An arginine on a loop stood at the rim of this site on the Actinomycetota enzyme 2-amino-4-hydroxy-6-hydroxymethyldihydropteridine diphosphokinase. Beside it lay a hydrophobic surface built from helices and strands, with several acidic side chains around it. The binder was a nanobody of 122 residues. Every structure and outcome here reflects a computed view of the interface, and none was measured at the bench.

Target sequence: MTARPVRVYLGLGSNLGDRLGHLTEAVARLARTPGLAVTRTSRVYETAPVGPPQPDYLNAVVEVITALDPKSVLELARRIEDEMGRERGERWGPRVIDIDVLLHGSARIDEPGLTVPHPRMHERAFVLVPLLELEADPVLPGGRSLGDVRLEAIGRSDVRLFAPALPIPPGATGSNARPRAGNDRRVGRARDTEGDRS

Starting nanobody: EVQVVESGGGLVQPGGSLRLSCAASGFTSGSVIILLGWYRQAPGNQHERVAIINLLGSTGYPDSVKGRFTISRDNAKNTGYLQMNSLKSEDTAVYYCATLVITSSGRFEVYWGQGTQVTVSS

A model of the two together, with the target as the first chain:
């Protein structure tokens, strides 16, 4: 079976230190990763944490194109989290970046440590809002769609726009497998309507 | 204040076409509709999403209408459209437009229209 490139959506989160800087660095590291082509990023949103008191989160979603399977993508995400946290040498230092696998093409995985589609993304506005900026009709856990009251839950949530879309560094330019789905072949950032004329 | 108004519904024969419009107005300056969707409800049924479009023009449709319905939007006019072709009796419903809006202050708000009746009958 030859692996074909698919769209993968990764959730980014940070509630510690230079939160926006951490999200920006995570995108840069993803863009430099062999086998991943970062194609789009959402705007950045701020949310209050659920549970015990802690600083507010910044969240964004990143679209990548890759032929890597979900487990390989997760392992790369975990490595980036560790490198940015510099947890080697710290007893229990806090993680400065979270990278979650939200969607991986049409894959459905339920293994220890990896569930795709991410099991609670449909319940979390800080995931849904940035994801919906990139993918209008995501496959949700349990085969759900946005046909229920998910929009009202988003409108009641404590999610606020914080910053423009994260920049994508040019380190992944050129011959990397970077599809132009939704972008016009003539003018770089063409209107998405061409991708929808099926 | 904020208004979402559907228009274009009516009575049509099977196999016919209708074009619905969703005009959104009254937003504060700087507000943006990031998602616009069309939903329908027949008597005794739950709401069914029949089309959705985001700010960048990405769209989605359930199998029941795919190939027959086309959603589009005009961001400058805050208006969405649903072109419905090859209509069937089972498409008879009240059609609602829903918008997810981000305000200039960064808050999210959801607005629904009051609905427009579509009746497909010979």
């Amino acid at each position: 079976m030859t692996a074909r490139p698919v769209r993968v959506y990764l959730g980014l989160g940070s509630n510690l230190g230079d939160r926006l800087g951490h999200l920006t660095e995570a995108v840069a590291r993803l863009a430099r990763t062999p086998g991943l082509a970062v194609t789009r990023t959402s705007r950045v949103y701020e949310t209050a944490p659920v549970g015990p008191p802690q600083p507010d989160y910044l969240n964004a979603v990143v679209e990548v194109i890759t032929a890597l399977d979900p487990k390989s993508v997760l392992e790369l995400a975990r490595r980036i989290e560790d490198e940015m946290g510099r947890e080697r040498g710290e007893r229990w230092g806090p993680r400065v970046i979270d990278i979650d696998v939200l969607l991986h093409g049409s894959a459905r995985i339920d293994e220890p440590g990896l569930t795709v589609p991410h099991p609670r993304m449909h319940e979390r506005a800080f995931v849904l809002v940035p994801l919906l900026e990139l993918e209008a009709d995501p496959v949700l856990p349990g085969g759900r769609s946005l046909g229920d009251v998910r929009l009202e839950a988003i409108g009641r949530s404590d999610v606020r726009l914080f910053a423009p879309a994260l920049p994508i560094p040019p380190g992944a330019t050129g011959s990397n497998a970077r599809p132009r789905a939704g972008n016009d072949r003539r003018v770089g950032r063409a209107r998405d309507t061409e991708g929808d004329r099926s | 204040e904020v208004q979402v108004v559907e228009s274009g519904g009516g009575l049509v024969q099977p196999g016919g076409s209708l074009r619905l419009s969703c005009a959104a107005s009254g937003f504060t300056s700087g507000s943006v509709i990031i998602l616009l969707g069309w939903y329908r409800q027949a008597p005794g049924n739950q709401h069914e999403r029949v089309a959705i479009i985001n700010l960048l023009g990405s769209t989605g449709y359930p199998d029941s209408v795919k190939g027959r319905f086309t959603i589009s939007r005009d961001n400058a006019k805050n208006t969405g459209y649903l072109q419905m072709n090859s209509l069937k009796s089972e498409d008879t419903a009240v059609y609602y437009c829903a918008t997810l809006v981000i305000t200039s202050s960064g808050r999210f708000e959801v607005y629904w229209g009051q609905g427009t009746q579509v009746t497909v009958s010979s």

Numbering runs sequentially along each chain and follows no antibody scheme. In the starting model, the binder's CDR3 set Phe108 against target Tyr45, Val129, Gly155 and Val159, while its Gly106 made a main-chain hydrogen bond with target Leu161. From the same loop, Leu100 rested on target Ile154, Ile102 on target Leu161, and Val110 on target Leu151 and Glu152. Leu35 of CDR1 met target Leu132. In CDR2, Ile52 covered target Ala136 and Leu146, and Asn54 hydrogen-bonded to the backbone of target Leu132 and Glu133.

The framework also took part, with Tyr39 against target Leu151, Arg49 in a salt bridge with target Asp137, and Trp112 hydrogen-bonded to target Glu152. Each variant was compared with the parent sequence, meaning the best design up to that point.

Leu55 to Arg, in CDR2, was expected to enhance affinity greatly. The leucine had made no lasting contact, and the arginine sat close to target Arg43. Two neighbouring positive charges would ordinarily be a liability, so the contacts did not explain the gain. Arg55 was carried forward in the parent sequence.

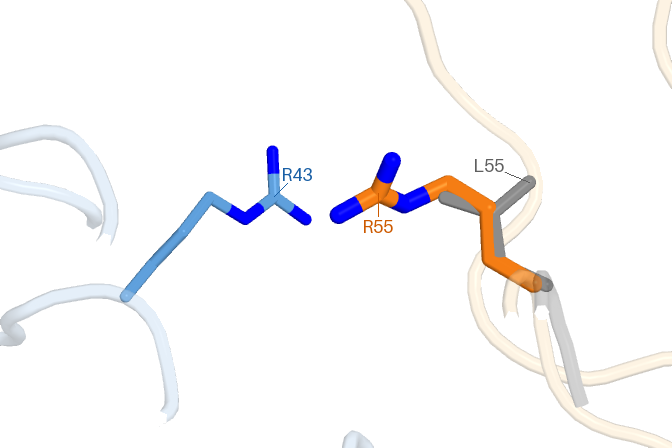
Binder Leu55 to Arg beside target Arg43, with the old side chain in gray, the new one in orange and the target in blue. Each close-up shows one of several predicted models, with close polar atoms joined by dashes; the text follows the consensus of the predictions, so the two can differ.

With Ile102 to Trp, in CDR3, predicted binding was far weaker. In this parent the isoleucine lay against target Tyr45, whereas the tryptophan variant could not be placed on the target with confidence. The position probably suited a compact hydrophobic side chain and lacked room for an indole, though the uncertain pose left that unconfirmed.

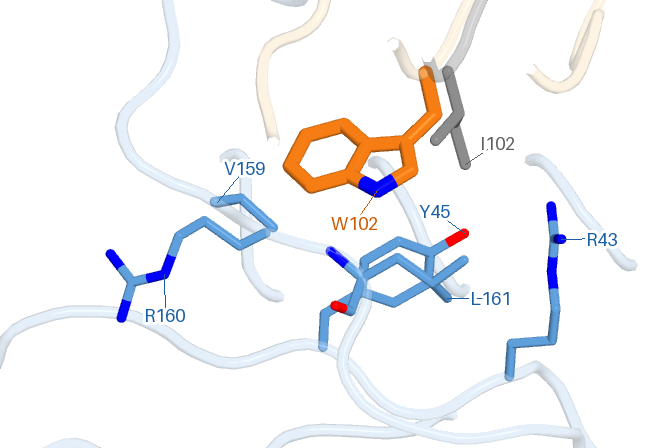
Ile102 to Trp, laid onto the parent's pose, among target Arg43, Tyr45, Val159, Arg160 and Leu161.

Ala98 to Trp, at the base of CDR3, came out far behind in the prediction. The alanine had only grazed target Leu151, and the tryptophan pressed against it, but the nanobody shifted. Binder Leu35 gained a contact with target Ala136, while binder Tyr39, Leu100 and Phe108 lost theirs with target Leu151, Ile154 and Tyr45, respectively. The large ring seemed to have won its own contact by prying others apart.

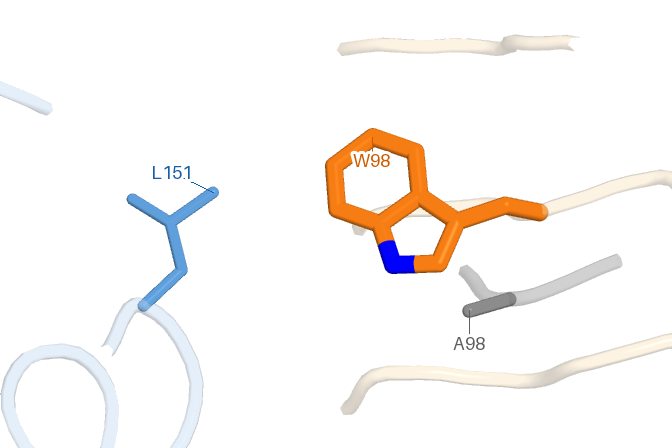
Ala98 to Trp next to target Leu151.

Gly60 to Tyr, in CDR2, was predicted to be strongly deleterious. The glycine had been in marginal contact with target Asp137, and with tyrosine no reliable binding orientation emerged. Glycine can fit tight spaces and adopt backbone angles that other residues resist, and either property may have mattered here.

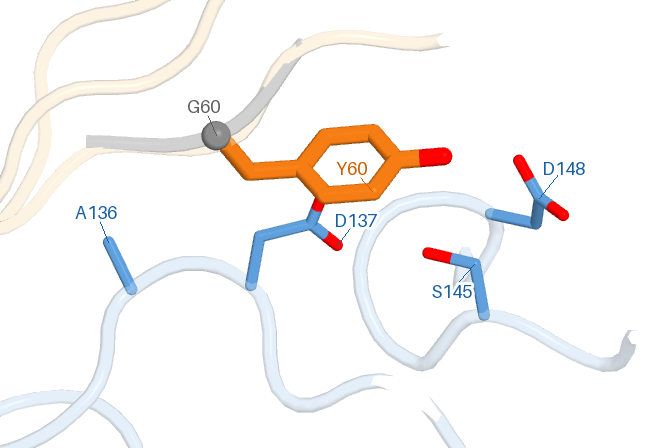
Gly60 to Tyr, superimposed on the parent's pose, near target Ala136, Asp137, Ser145 and Asp148.

Ser29 to Pro, in CDR1, was predicted to be neutral. Neither residue held a steady contact with the target, which suggested that this stretch of the loop could accept proline's rigid ring without disturbing the interface. The parent sequence kept its serine.

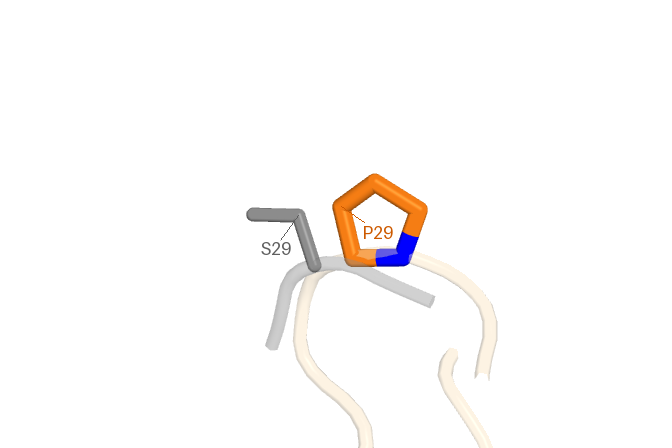
Ser29 to Pro, with no target residue near enough to be drawn.

Gly60 to Asp was expected to reduce affinity sharply. The glycine's light touch on target Asp137 gave way to a complex that could not be modelled confidently. Repulsion between the two carboxylates may have contributed, but uncharged tyrosine had also fared badly, so the loss of glycine's small size or flexibility was the simpler inference.

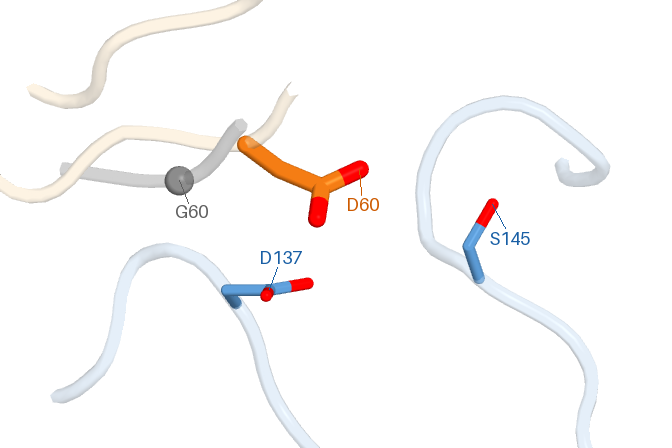
Gly60 to Asp beside target Asp137 and Ser145.

Val110 to Thr, in CDR3, left predicted binding about the same. Valine had packed against target Leu151 and Glu152, while the similarly sized but more polar threonine only brushed Glu152. Binder Tyr39, Leu100 and Phe108 let go of target Leu151, Ile154 and Tyr45, respectively, but binder Leu35, Leu100 and Phe108 picked up target Ala136, Leu151 and Ala125. The gains and losses apparently balanced, and valine was retained.

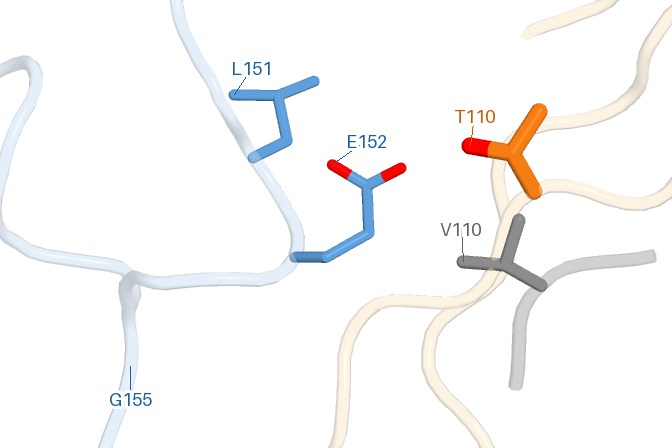
Val110 to Thr facing target Leu151, Glu152 and Gly155.

Ile102 to Asp was expected to hurt considerably. The aspartate formed a salt bridge with target Arg43 in place of the isoleucine's contact with target Tyr45. The ion pair presumably could not repay the lost hydrophobic packing and the cost of stripping water from a carboxylate. Together with the tryptophan variant, this pointed to a need for both moderate size and nonpolar character.

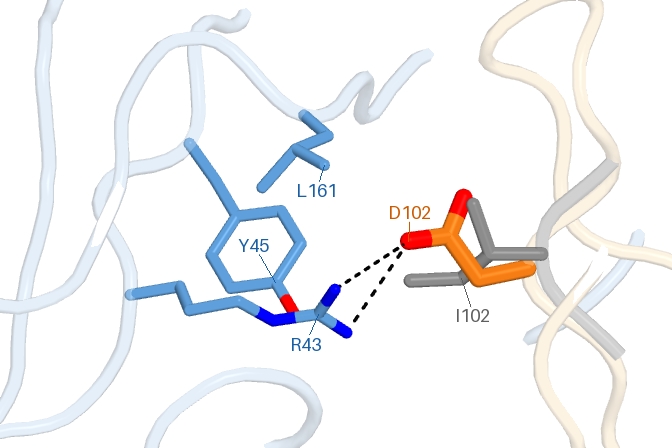
Ile102 to Asp with target Arg43, Tyr45 and Leu161.

Predicted binding was weaker for Val110 to Ile. The isoleucine kept the valine's contacts with target Leu151 and Glu152, but elsewhere binder Ile102 came away from target Tyr45. The extra carbon may have nudged CDR3 out of its fit. Since threonine had been tolerated, size seemed to matter more than polarity at this position.

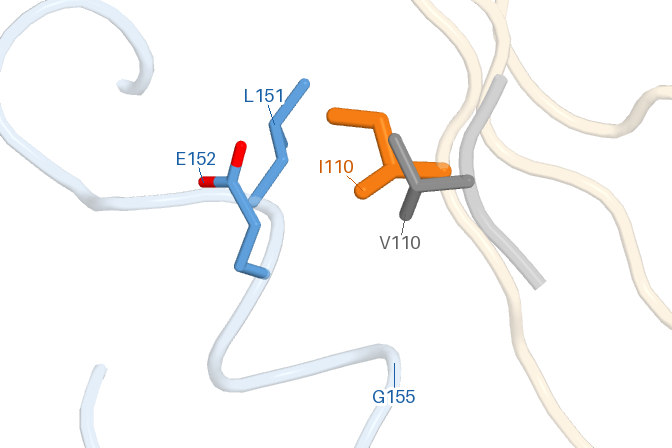
Val110 to Ile alongside target Leu151, Glu152 and Gly155.

Leu35 to Tyr, in CDR1, fell far behind the parent sequence in the prediction. The leucine had rested on target Leu132, and the tyrosine variant settled into no trustworthy pose. A longer, rigid ring tipped with a hydroxyl was plausibly a poor match for a spot where two aliphatic side chains had met.

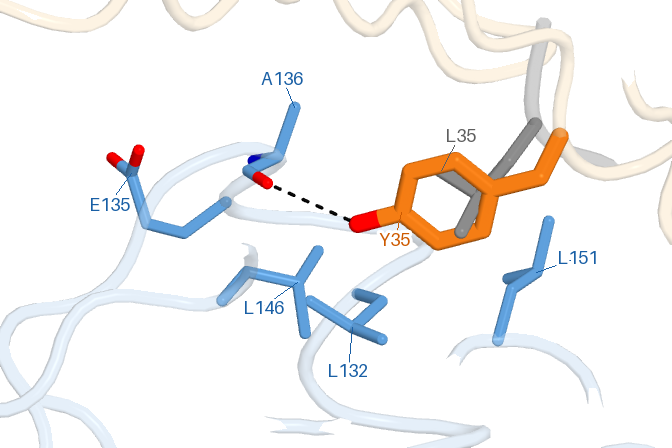
Leu35 to Tyr among target Leu132, Glu135, Ala136, Leu146 and Leu151.

Ser58 to Asp, in CDR2, was predicted to be deleterious. The aspartate preserved the serine's hydrogen bond to the backbone of target Ala136 and added packing on that residue, but it brought a negative charge close to target Glu135. Binder Tyr39, Leu100 and Ile102 also lost their respective contacts with target Leu151, Ile154 and Tyr45. Charge repulsion was a likely cause, though this variant alone could not separate it from those losses.

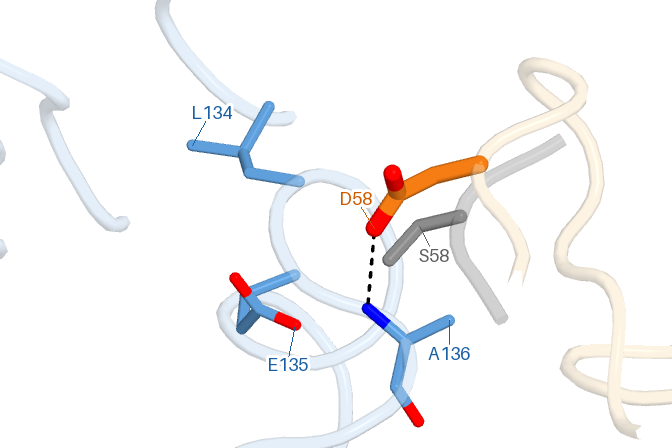
Ser58 to Asp next to target Leu134, Glu135 and Ala136.

Val32 to Glu, in CDR1, came out ahead in the prediction. The valine had had no stable partner, whereas the glutamate reached target Arg43 and formed a salt bridge. Aspartate at binder position 102 had paired with the same arginine, and the likely difference was that Glu32 gave up no hydrophobic contact to do so. It joined Arg55 in the parent sequence.

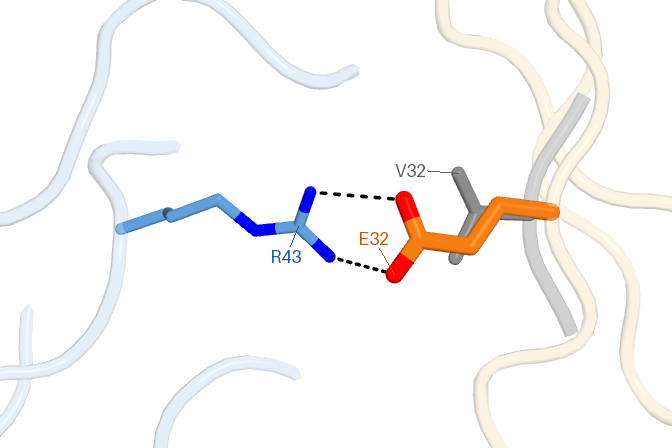
Val32 to Glu beside target Arg43.

Ser29 to Val made no appreciable difference to predicted affinity. Like serine and proline before it, valine found no consistent contact with the target, as would be expected for a position outside the binding surface. The substitution was not kept.

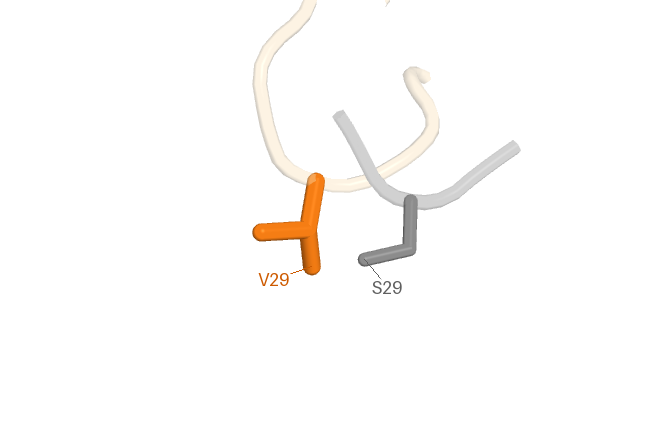
Ser29 to Val, with no target residue within drawing distance.

Ser58 to Asp, now made in the parent carrying Glu32, was again expected to reduce affinity. As before, the aspartate kept the hydrogen bond to the backbone of target Ala136, leaned on that residue and sat near target Glu135. This time no contacts were lost elsewhere, which strengthened the inference that the neighbouring negative charges were responsible.

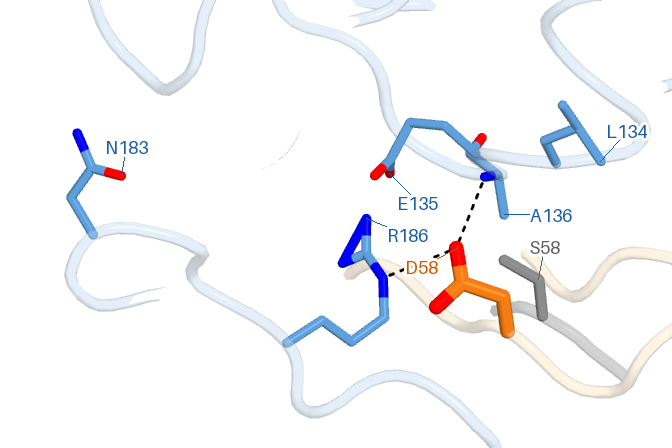
Ser58 to Asp with target Leu134, Glu135, Ala136, Asn183 and Arg186.

For Asn54 to Met, in CDR2, predicted binding was much weaker. The asparagine had hydrogen-bonded to the backbone of target Leu132 and Glu133 while touching target Ala136. Methionine lay against target Leu132 and Ala136 but had no amide to replace those bonds. Binder Leu35 also parted from target Leu132, and binder Val110 from target Glu152. The hydrogen bonds probably held the nanobody in register in a way that nonpolar contact could not.

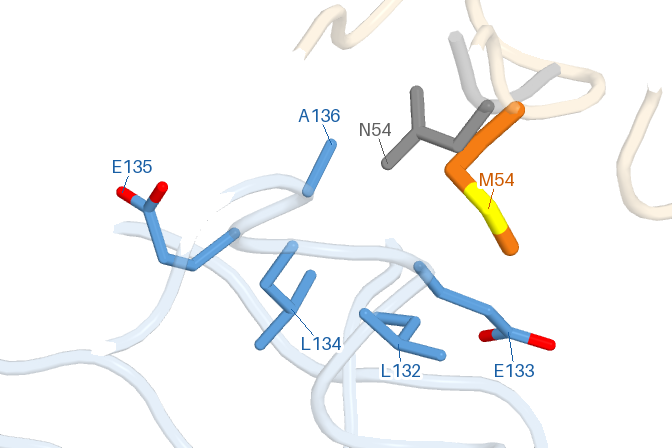
Asn54 to Met along the target segment from Leu132 to Ala136.

Gly60 to Leu was predicted to be highly deleterious. Where the glycine had just reached target Asp137, the leucine variant yielded no dependable model of the complex. Aromatic, acidic and aliphatic replacements had now behaved alike, which argued for a restriction on space or backbone geometry, whatever the chemistry of the side chain.

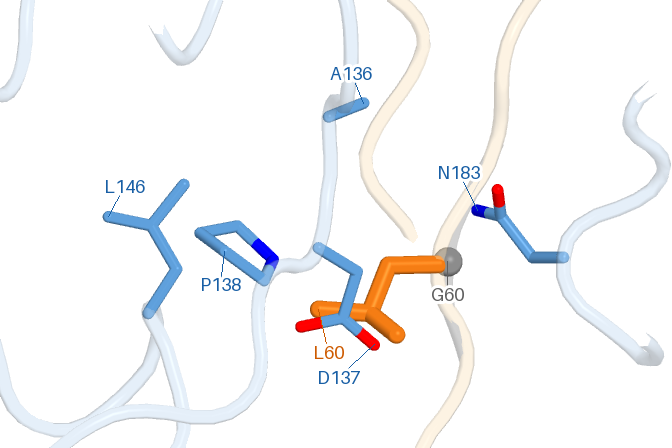
Gly60 to Leu, placed on the parent's pose, near target Ala136, Asp137, Pro138 and Leu146.

Ile34 to Phe, in CDR1, was expected to help. The isoleucine had only skimmed target Arg43, while the phenyl ring settled on target Val129, Leu132 and Glu133 as the nanobody shifted its pose. The ring appeared to cover helical surface that the shorter side chain could not reach. Phe34 was taken into the parent sequence.

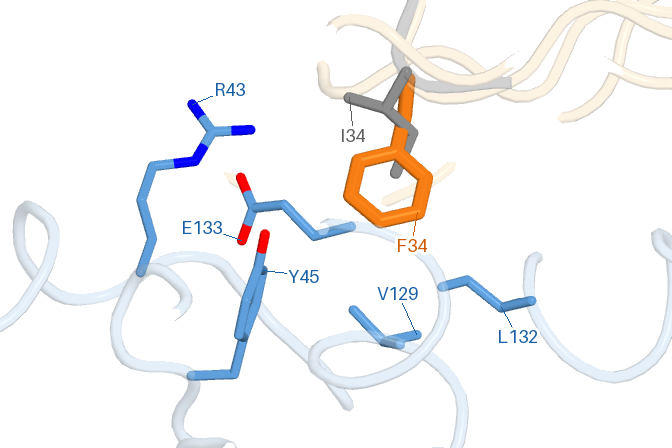
Ile34 to Phe among target Arg43, Tyr45, Val129, Leu132 and Glu133.

The best design of the series therefore carried Val32 to Glu, Ile34 to Phe and Leu55 to Arg. It came out far ahead of the starting nanobody in the prediction, and its interface was modelled with confidence. In that model binder Arg55 lay against target Arg43 and also formed a salt bridge with target Glu133. That bridge offered a possible reason for its benefit, although it had not been seen when the substitution was first made.

Final nanobody: EVQVVESGGGLVQPGGSLRLSCAASGFTSGSEIFLLGWYRQAPGNQHERVAIINRLGSTGYPDSVKGRFTISRDNAKNTGYLQMNSLKSEDTAVYYCATLVITSSGRFEVYWGQGTQVTVSS

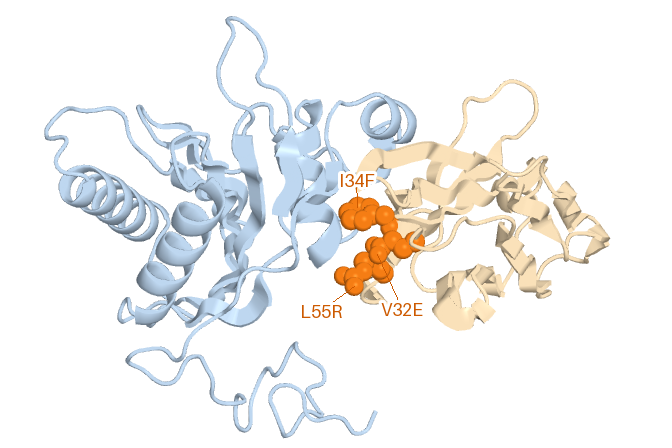
The final complex, with the target in pale blue, the binder in pale orange and the side chains that differ from the start as orange spheres.

Overall, the predictions favored a closely fitted hydrophobic centre with specific polar contacts around it. Binder Phe34 and Phe108 supplied aromatic rings around target Val129, and binder Tyr39, Ile52, Leu100, Ile102 and Val110 covered the adjoining nonpolar surface. Binder Asn54, Ser58 and Gly106 hydrogen-bonded to the target's backbone, and binder Trp112 to target Glu152. Binder Glu32, Arg49 and Arg55 paired with target Arg43, Asp137 and Glu133, respectively. The framework residues, Ile52, Leu100, Gly106 and Phe108 were never varied, so their importance rested on modelled contacts alone.

Among the binder positions that were varied, the predictions favored an acid at 32, a phenyl ring at 34, leucine at 35, a hydrogen-bonding amide at 54, arginine at 55, serine at 58, a compact hydrophobe at 102 and a valine-sized residue at 110, with no preference seen at 29. They went against replacing Gly60, putting large aromatic rings at 35, 98 or 102, placing an acid beside target Glu135, and trading hydrophobic packing at 102 for a salt bridge.